# Mutations at the interface of an antibody Fv and a DUF995 protein

The target was a DUF995 domain-containing protein from Pseudoruegeria, possibly a single domain of it. Its site combined strands and loops, with a small hydrophobic patch among polar and charged residues.

Target sequence: MKAILAAVLALAPATGFAAEWKTLGENEILAVLAGASVEYIAARQEFLSSGDTIWDTGEKQLGHWTVNGGKYCSQWPPSSEITCYTVEQMVEDESRIRFTDPQGKVSNGRITGRK

Starting Fv: VH: EVQLVESGGGLIQPGGSLRLSCVVSGFTSDLYFDSWIRQAPGKGLEWVSVIYPGGLTNYADSVKGRFTISRDSSQNTLYLQMNSLRAEDTAVYYCARFSENSSAWGQGTLVTVSS VL: DIQMTQSPSPLSASVGDRVTITCQASQDDALLYNWYQQKPGKAPKLLIHDTDNLQAGVPSRFSGSGSGTDFTFTISSLQPEDIATYYCQQLGFYSMTFGGGTKVEIK

Co-folded model of the target and the binder:
């Protein structure tokens, strides 16, 4: 059962490839996000080096972002709520990032540009 | 659970106009967009149009300038206004809601463009 | 616009066979890739989202893999109820493209 169970996880060479993700630390999150443009399934976001961020679904919202406690944190007025996310980057493709909220919900993004 | 129900299909002559409706019920907590996809008899799936939560829209080149997607949020209804219809617009039209990890589809409504 | 080239089309196989369907994207800038099953007279059903994530309730004989522009959908042991047309899909920012479809038949 040891070899068979382990072999099930690795049975399909090449065709079973799964992406590797690394968790970004505080300085890495800042380096990756500052100045970045990111696309999501139904929105685009710009991360300004000023600490402003713009969320665009066809209607733009201005928010504020920081890096704190090894996480990306944002606030979207008029709400005062701050939400913080774990940030991961795909090892094989550094344009691919994902955010995990406190409830474990994952949102995937693709970096499409940088200023 | 999201459910979508299309209506408004039928037989129309070339050059005519038709408006499709899609009533959406159920709750979507994730970021999503809504779309029209069509399938000509015996053919594959063809994307037609998309609308984002903030009103951003886009169209396939084959329908651009003739079709308009819109939403009435007070009635949870998605529309497709189809003008200057051509024989090649003959298809089953599906409305669908897409999120990062899900899609929900209606059962489709048939549009036949024929003399 | 991203083109999705899907092969084979059609595909004939025996019950119990391993079935492999491939899609190639013309560009590597989609947000994610999905796989659908469609039976005659029905709307498409999402089987796999974001390359390799199986939808709830979908049998484990279905799987997906791939990276960059090359994606693979596999049925490890074809069952009679798997007769359907399968489509890959790319999702981009406010657009999408479907592959041409692969009709899977039992021989």
């Amino acid at each position: 059962m040891k070899a068979i169970l382990a072999a099930v996880l690795a049975l399909a060479p090449a065709t079973g490839f799964a992406a590797e993700w690394k968790t970004l630390g505080e300085n890495e999150i800042l380096a990756v996000l500052a100045g970045a443009s990111v696309e999501y399934i139904a929105a685009r976001q710009e991360f300004l080096s000023s600490g402003d961020t713009i969320w665009d679904t066809g209607e733009k919202q201005l928010g504020h972002w920081t890096v704190n406690g090894g996480k990306y944190c944002s606030q979207w007025p008029p709400s005062s709520e701050i939400t913080c996310y774990t940030v991961e980057q795909m090892v094989e493709d550094e344009s691919r990032i994902r955010f995990t909220d406190p409830q474990g919900k994952v949102s995937n993004g693709r970096i499409t540009g940088r200023k | 659970e999201v459910q979508l129900v299309e209506s408004g299909g039928g037989l129309i002559q070339p050059g005519g106009s038709l408006r499709l409706s899609c009533v959406v019920s159920g709750f979507t907590s994730d970021l999503y967009f809504d779309s029209w996809i069509r399938q000509a008899p015996g053919k594959g799936l063809e994307w037609v149009s998309v609308i984002y939560p903030g009103g951003l829209t886009n169209y396939a080149d084959s329908v651009k300038g003739r079709f308009t997607i819109s939403r009435d949020s007070s009635q949870n209804t998605l529309y497709l206004q189809m003008n200057s219809l051509r024989a090649e617009d003959t298809a089953v039209y599906y409305c669908a809601r897409f999120s990062e990890n899900s899609s929900a589809w209606g059962q489709g409504t048939l549009v036949t463009v024929s003399s | 616009d991203i083109q999705m080239t899907q092969s084979p089309s059609p595909l004939s196989a025996s019950v119990g066979d391993r079935v492999t369907i491939t899609c190639q994207a013309s560009q590597d800038d989609a947000l994610l890739y999905n796989w659908y099953q469609q039976k005659p007279g029905k709307a498409p059903k999402l089987l796999i989202h974001d390359t390799d994530n199986l939808q709830a309730g979908v049998p484990s004989r279905f799987s997906g893999s791939g990276s960059g522009t090359d994606f693979t959908f596999t049925i490890s042991s074809l069952q009679p109820e798997d007769i359907a047309t399968y489509y890959c899909q790319q999702l981009g920012f406010y657009s999408m493209t479907f592959g041409g479809g692969t009709k899977v038949e039992i021989k």

All structures and binding changes were predicted by computer, and none was measured experimentally. Numbering is sequential along each chain; binder residues are marked VH or VL, and unmarked residues belong to the target.

In the starting model, VH L31, VH F33, VL L31 and VL L91 surrounded the target's I41. Further out, VH D30 formed a salt bridge with K105, and VL D28 with R96.

## Step 1: VH L56T and VH E100L

This pair was predicted to be very damaging. VH L56 had only grazed T57 and G58, whereas VH E100 had rested against S107 and hydrogen-bonded to the side chain and backbone of N108. A leucine side chain cannot make such bonds, but the variant could not be placed reliably and neither mutation was isolated.

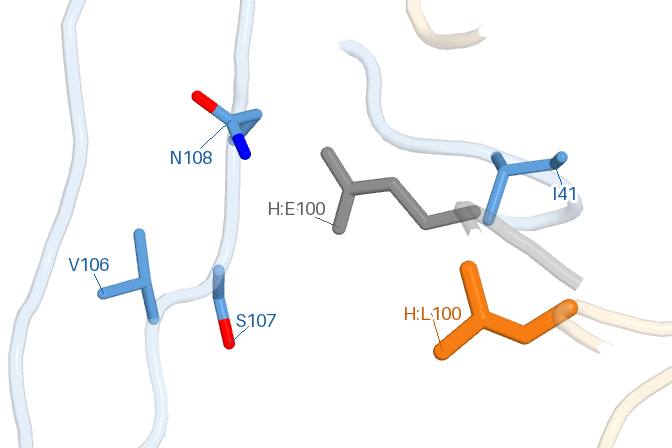
VH E100L beside the target's V106, S107 and N108, with the old side chain gray, the new one orange and target residues blue. The close-ups each come from a single predicted structure, whose polar contacts are dashed; a bond that most other predictions lack is treated as absent in the text.

## Step 2: VH G54Q

Glutamine here was expected to hurt badly. The glycine's backbone had hydrogen-bonded with T57; glutamine merely leaned against that residue, and the Fv shifted. Close approach of the backbones probably depended on the absence of a side chain.

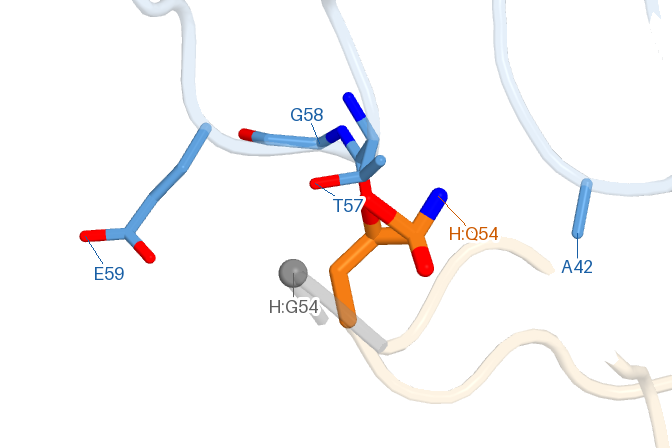
VH G54Q with the target's A42, T57, G58 and E59.

## Step 3: VL L31N

VL L31N was predicted to be damaging. Leucine had lain against Y40 and I41, with its backbone hydrogen-bonded to R96. Asparagine kept no stable contact and the pose moved, suggesting that a small polar amide suited this hydrophobic patch poorly.

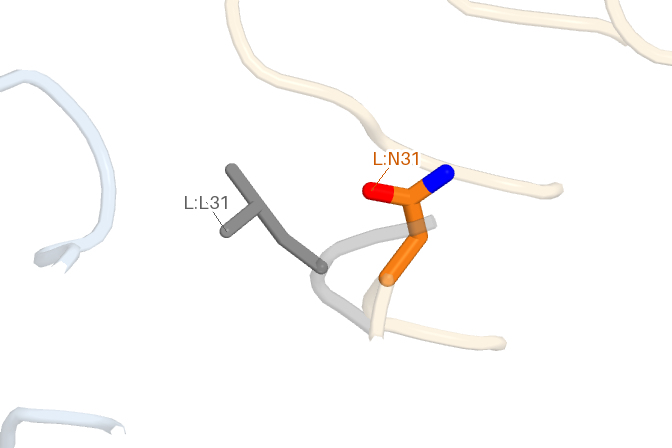
VL L31N, with the old binder laid onto the new pose and no target residue near enough to draw.

## Step 4: VH D30P

Proline at this position was expected to hurt severely. The salt bridge with K105 dwindled to a glancing touch, while VH Y52 and VH G54 lost hydrogen bonding to I41 and T57, respectively. Beyond removing a charge, proline may have constrained the loop in a way that disturbed its neighbours.

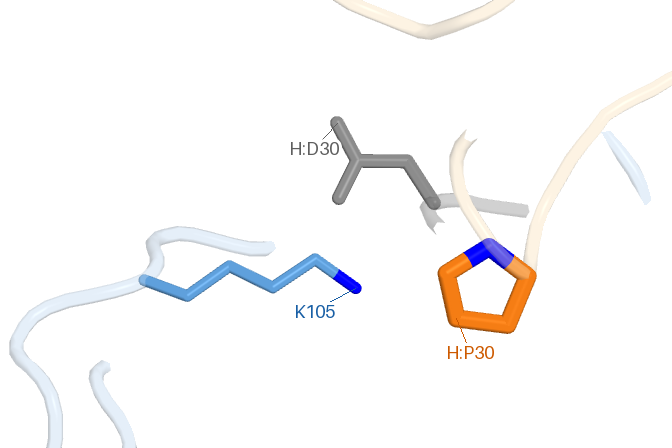
VH D30P beside the target's K105.

## Step 5: VL L31W

The prediction for tryptophan was that it would hurt. It retained leucine's contacts with Y40 and I41 and reached N108, but the backbone bond to R96 disappeared, as did the bond from VH Y52 to I41. Hydrophobicity alone seemed insufficient, perhaps because the large ring altered how the Fv sat.

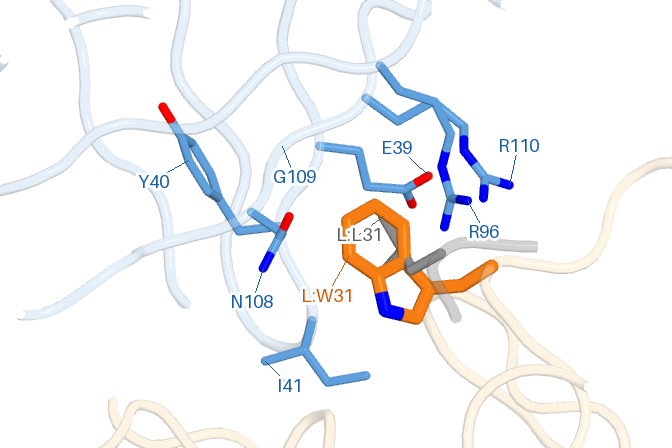
VL L31W among the target's Y40, I41, R96 and N108.

## Step 6: VH Y52F and VH L56R

Together, these mutations were predicted to be damaging. Lacking the tyrosine hydroxyl, VH F52 made no hydrogen bond to the I41 backbone; it also left T57 and kept only A42. VH R56 found no lasting partner where leucine had brushed T57 and G58. The lost bond was a plausible cause, though not one tested alone.

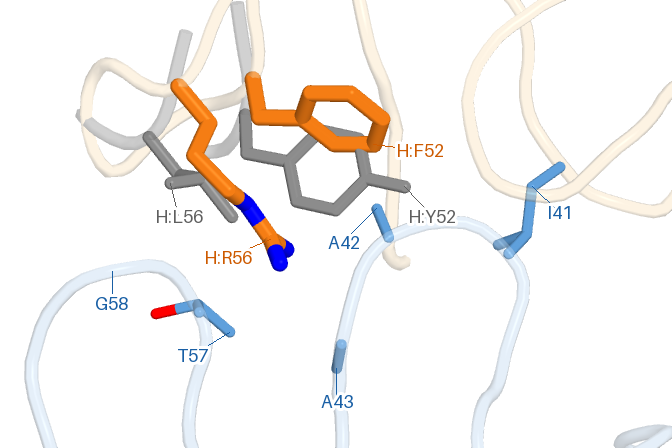
VH Y52F and VH L56R near the target's I41, A42, T57 and G58.

## Step 7: VH L31I, VL L31W and VL L91Y

This combination was expected to hurt greatly. All the replaced leucines had touched I41, and the variant gave no dependable pose from which to read new contacts. Aromatic rings may have overcrowded the patch. The starting Fv remained the best design so far.

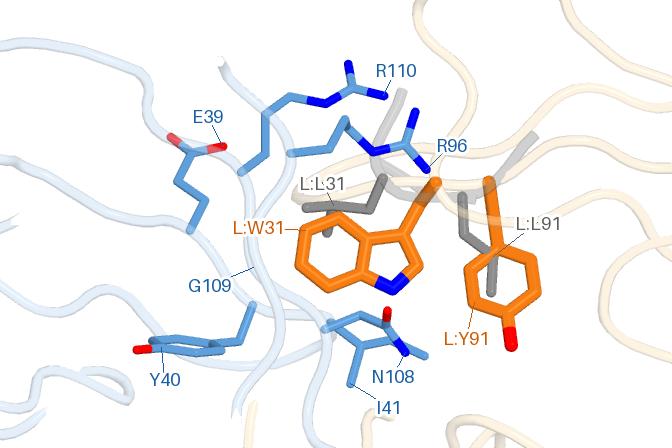
VL L31W and VL L91Y with the target's Y40, I41, R96 and N108.

## Step 8: VH L56R, VH E100D and VL L31I

These mutations were predicted to be highly advantageous, and all were carried forward. Where leucine had made little contact, VH R56 formed a salt bridge with D56 and lay against G58. VH D100 preserved glutamate's hydrogen bonding to N108 with a shorter, less flexible side chain. VL I31 gave up the backbone bond to R96 but added E39 and N108 to its contacts with Y40 and I41.

No single mutation could be credited. The same arginine had found no partner in step 6, so its role apparently depended on its surroundings.

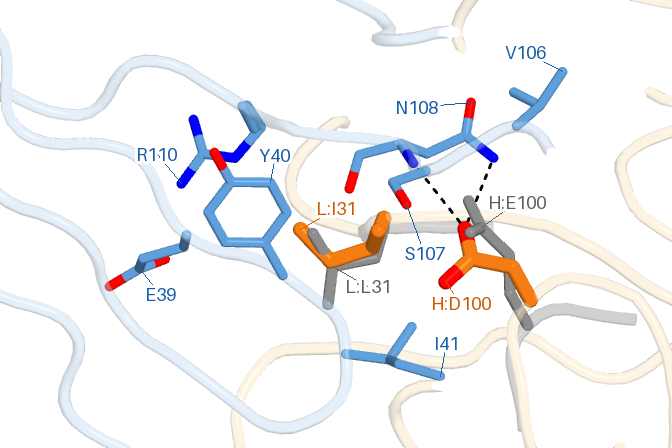
VL L31I and VH E100D with the target's E39, Y40, I41, S107 and N108.

## Step 9: VL D50N

Relative to the new best design so far, VL D50N was expected to hurt. Both aspartate and asparagine hydrogen-bonded to N108, so the local contacts did not explain the result. The charged carboxylate may have been the better acceptor; elsewhere, VL L91 lost touch with I41.

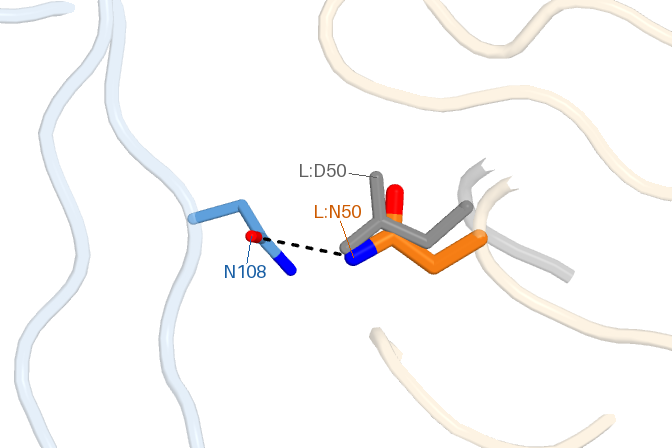
VL D50N beside the target's N108.

## Step 10: VH D30W, VH F98L and VL D29E

This set was predicted to be severely damaging. Previously, VH D30 had paired with K105, VH F98 had skimmed I41, and VL D29 had rested against R110. The new arrangement was too uncertain to interpret. Bulky tryptophan at a polar edge was one possible cause among the three.

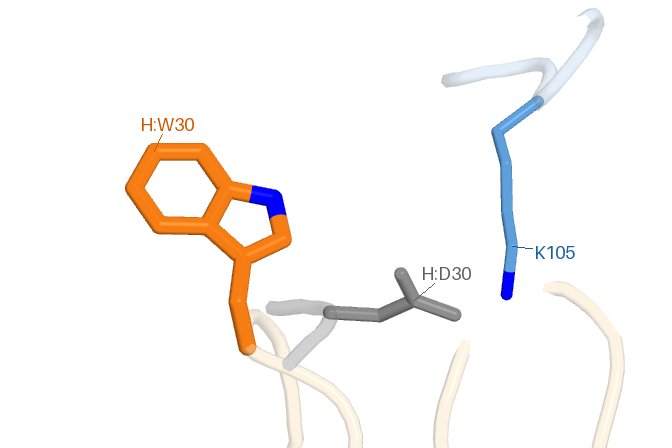
VH D30W near the target's K105, with the variant laid onto the earlier design's pose.

## Step 11: VH D34M

Methionine here was expected to hurt considerably. Neither side chain touched the target consistently, yet the Fv adopted a different pose. With no direct contact to explain this, one possibility was that aspartate supported the binding loops from within the antibody.

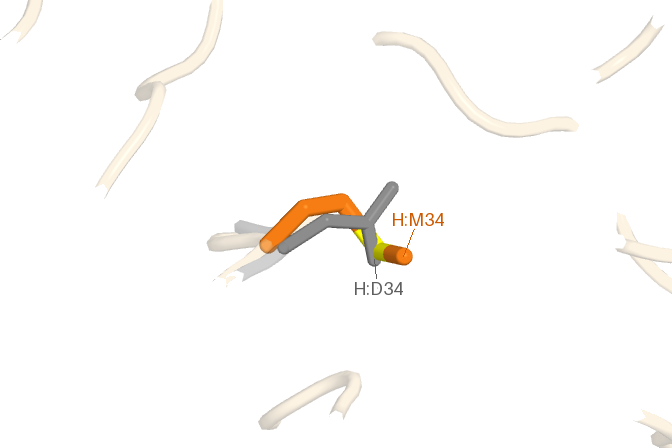
VH D34M, with the old binder laid onto the new pose and no target residue close enough to show.

## Step 12: VH F33I

VH F33I was predicted to be damaging. Phenylalanine had covered I41 and A42, whereas isoleucine reached only A42. VL L91 also parted from I41, and VH L31 from A43. Branching next to the backbone may have given the wrong shape for this hydrophobic cluster.

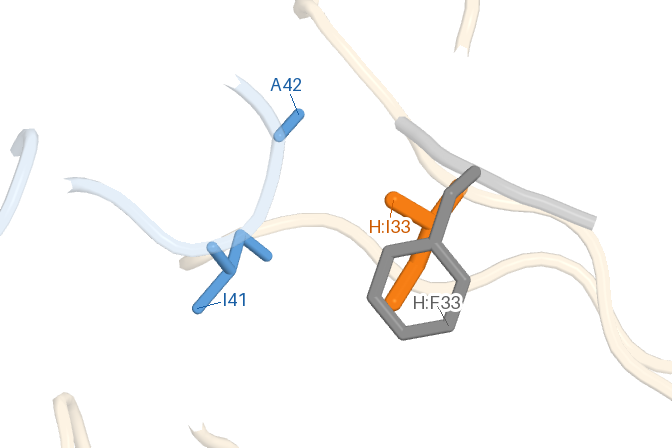
VH F33I with the target's I41 and A42.

## Step 13: VH D30S and VH F33L

This pair was expected to help, and both mutations joined the best design so far. VH L33 maintained the contacts with I41 and A42, perhaps because leucine branches further out than isoleucine. VH S30 only brushed K105, so that salt bridge was dispensable in this setting. This suggested that proline's effect in step 4 involved more than charge, although the source of the present gain was not isolated.

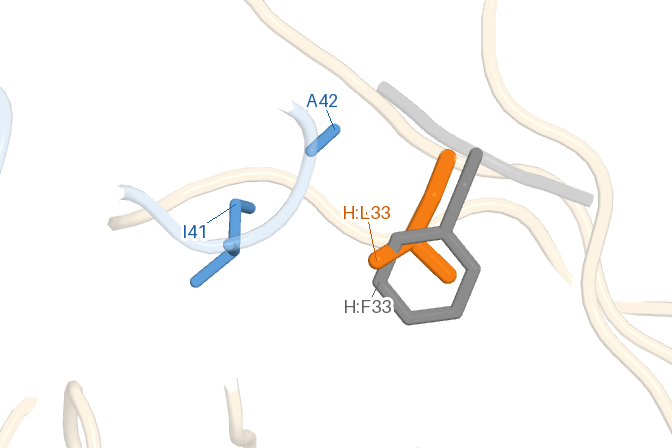
VH F33L with the target's I41 and A42.

## Step 14: VH Y52S

Serine in place of tyrosine was predicted to be advantageous and was retained. Tyrosine had bonded to the I41 backbone and touched A42; serine instead sat against T57 and bonded to its backbone. VL Y94 gained a backbone hydrogen bond with I41, and VH L31 gained contact with the same residue. A small hydroxyl-bearing side chain thus seemed to allow a closer fit while offering a polar group that phenylalanine had lacked.

The gain came even though VH R56 lost its salt bridge with D56 and approached the similarly charged R44.

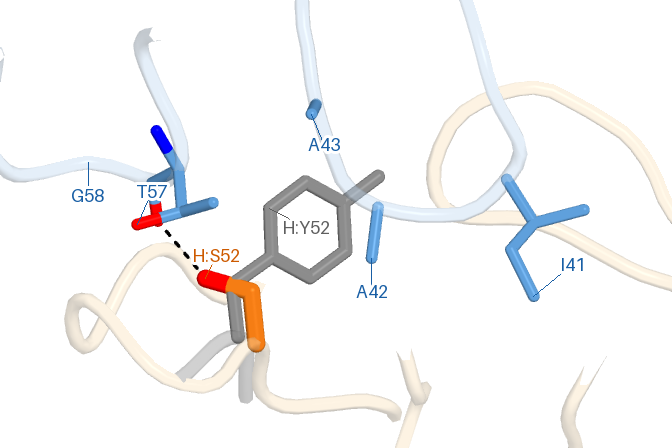
VH Y52S among the target's I41, A42, T57 and G58.

## Step 15: VH S99T, VL F93Y and VL Y94L

These mutations were predicted to be tolerated, without clear benefit, and were not kept. VH T99, like serine, scarcely reached I41. VL Y93 added A42 to the contacts with E39, A43 and R44. VL L94 kept the backbone bond with I41 but lost tyrosine's bonds to the A42 and T57 backbones, while VH R56 regained D56. Gains and losses may have cancelled.

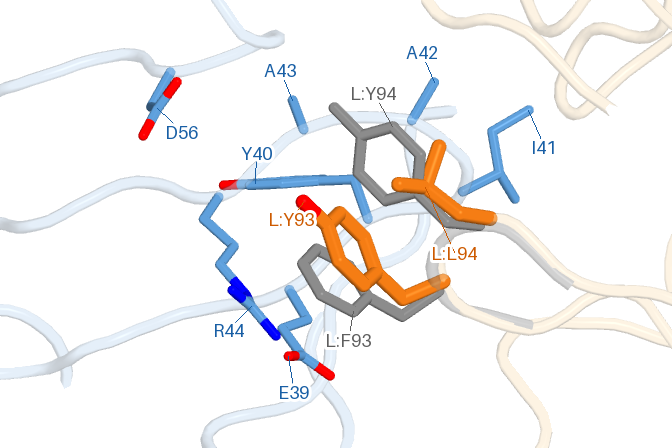
VL F93Y and VL Y94L with the target's E39, I41, A42, A43 and R44.

## Step 16: VH S52R, VL D28A and VL L91W

Taken together, these changes were expected to hurt greatly. VH R52 touched A42 and T57 without serine's hydrogen bond, and VL A28 could not maintain the salt bridges with R96 and R110. VL W91 still met I41, but VL Y94 lost its bonds to I41 and A42. Any of these polar losses could have contributed.

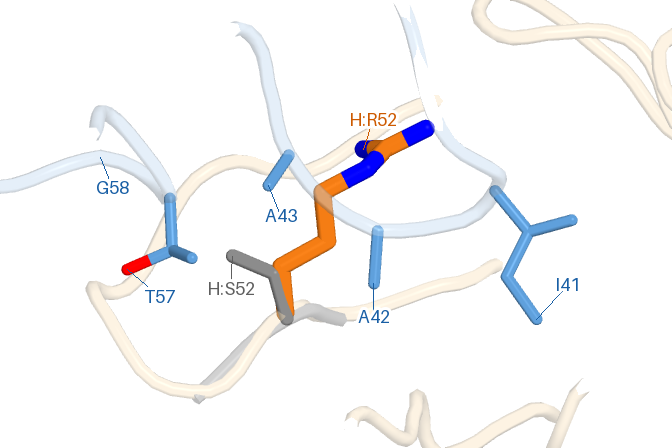
VH S52R near the target's I41, A42, T57 and G58.

## Step 17: VH S99L

Leucine here was predicted to be neutral, leaving the best design so far unchanged. Like serine, it made only marginal contact with I41, which probably left the added hydrophobic surface little to do. New backbone bonds from VL A30 to R110 and VL I31 to R96 brought no evident advantage.

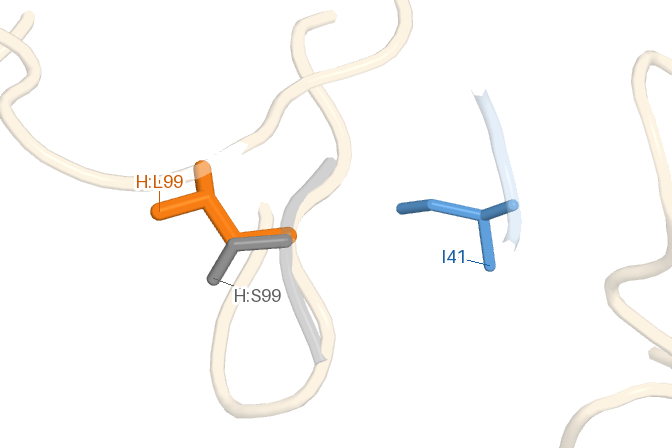
VH S99L beside the target's I41.

## Step 18: VL L32P

VL L32P was predicted to be strongly damaging. Leucine had lightly touched I41 and N108, and proline's contacts with R96 and N108 were similarly faint, which did not account for so large an effect. Proline may have strained the loop carrying VL D28 and VL I31.

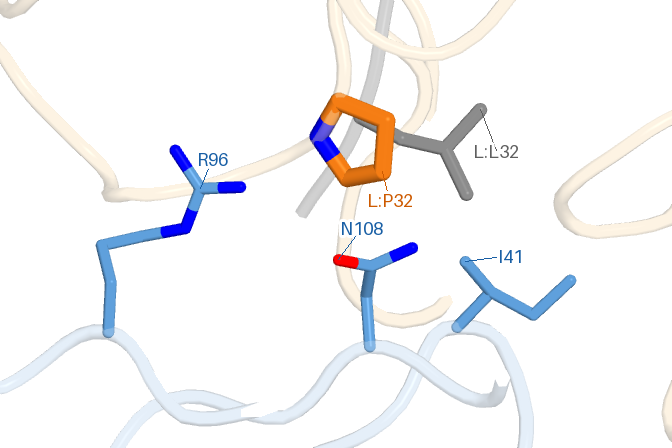
VL L32P with the target's I41, R96 and N108.

## The resulting design and the target's preferences

The best design overall came from step 14 and was predicted to bind far better than the starting Fv. It carried VH D30S, VH F33L, VH Y52S, VH L56R, VH E100D and VL L31I, and its interface was modelled with confidence.

Final Fv: VH: EVQLVESGGGLIQPGGSLRLSCVVSGFTSSLYLDSWIRQAPGKGLEWVSVISPGGRTNYADSVKGRFTISRDSSQNTLYLQMNSLRAEDTAVYYCARFSDNSSAWGQGTLVTVSS VL: DIQMTQSPSPLSASVGDRVTITCQASQDDAILYNWYQQKPGKAPKLLIHDTDNLQAGVPSRFSGSGSGTDFTFTISSLQPEDIATYYCQQLGFYSMTFGGGTKVEIK

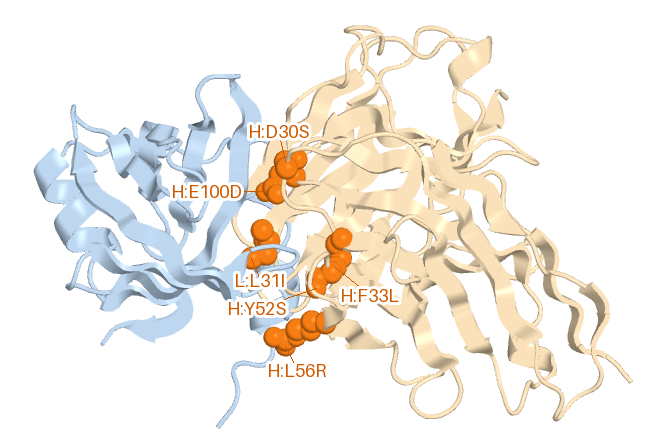
The whole final complex, with the target pale blue, the binder pale orange and side chains that differ from the start as orange spheres.

The predictions favored medium-sized aliphatic side chains around the target's Y40, I41 and A42, supplied by VH L31, VH L33, VL I31 and VL L91. Beside them, the aromatic VL F93 covered E39, A43 and R44, and the VL Y94 backbone paired with I41. Against T57, they favored small residues able to hydrogen-bond at close range, namely VH S52 and VH G54.

Acidic side chains were favored on the polar flank, with VH D100 and VL D50 at N108, and VL D28 at R96 and R110. The salt bridges to K105 and D56 appeared optional, and VH position 99 accepted both threonine and leucine.

The predictions argued against asparagine or tryptophan at VL 31, isoleucine at VH 33, glutamine at VH 54 and asparagine at VL 50. Aromatic residues at VL 91 were suspect, though seen only in combinations. They also favored keeping proline out of VH 30 and VL 32, and preserving VH D34 despite its lack of steady contact with the target.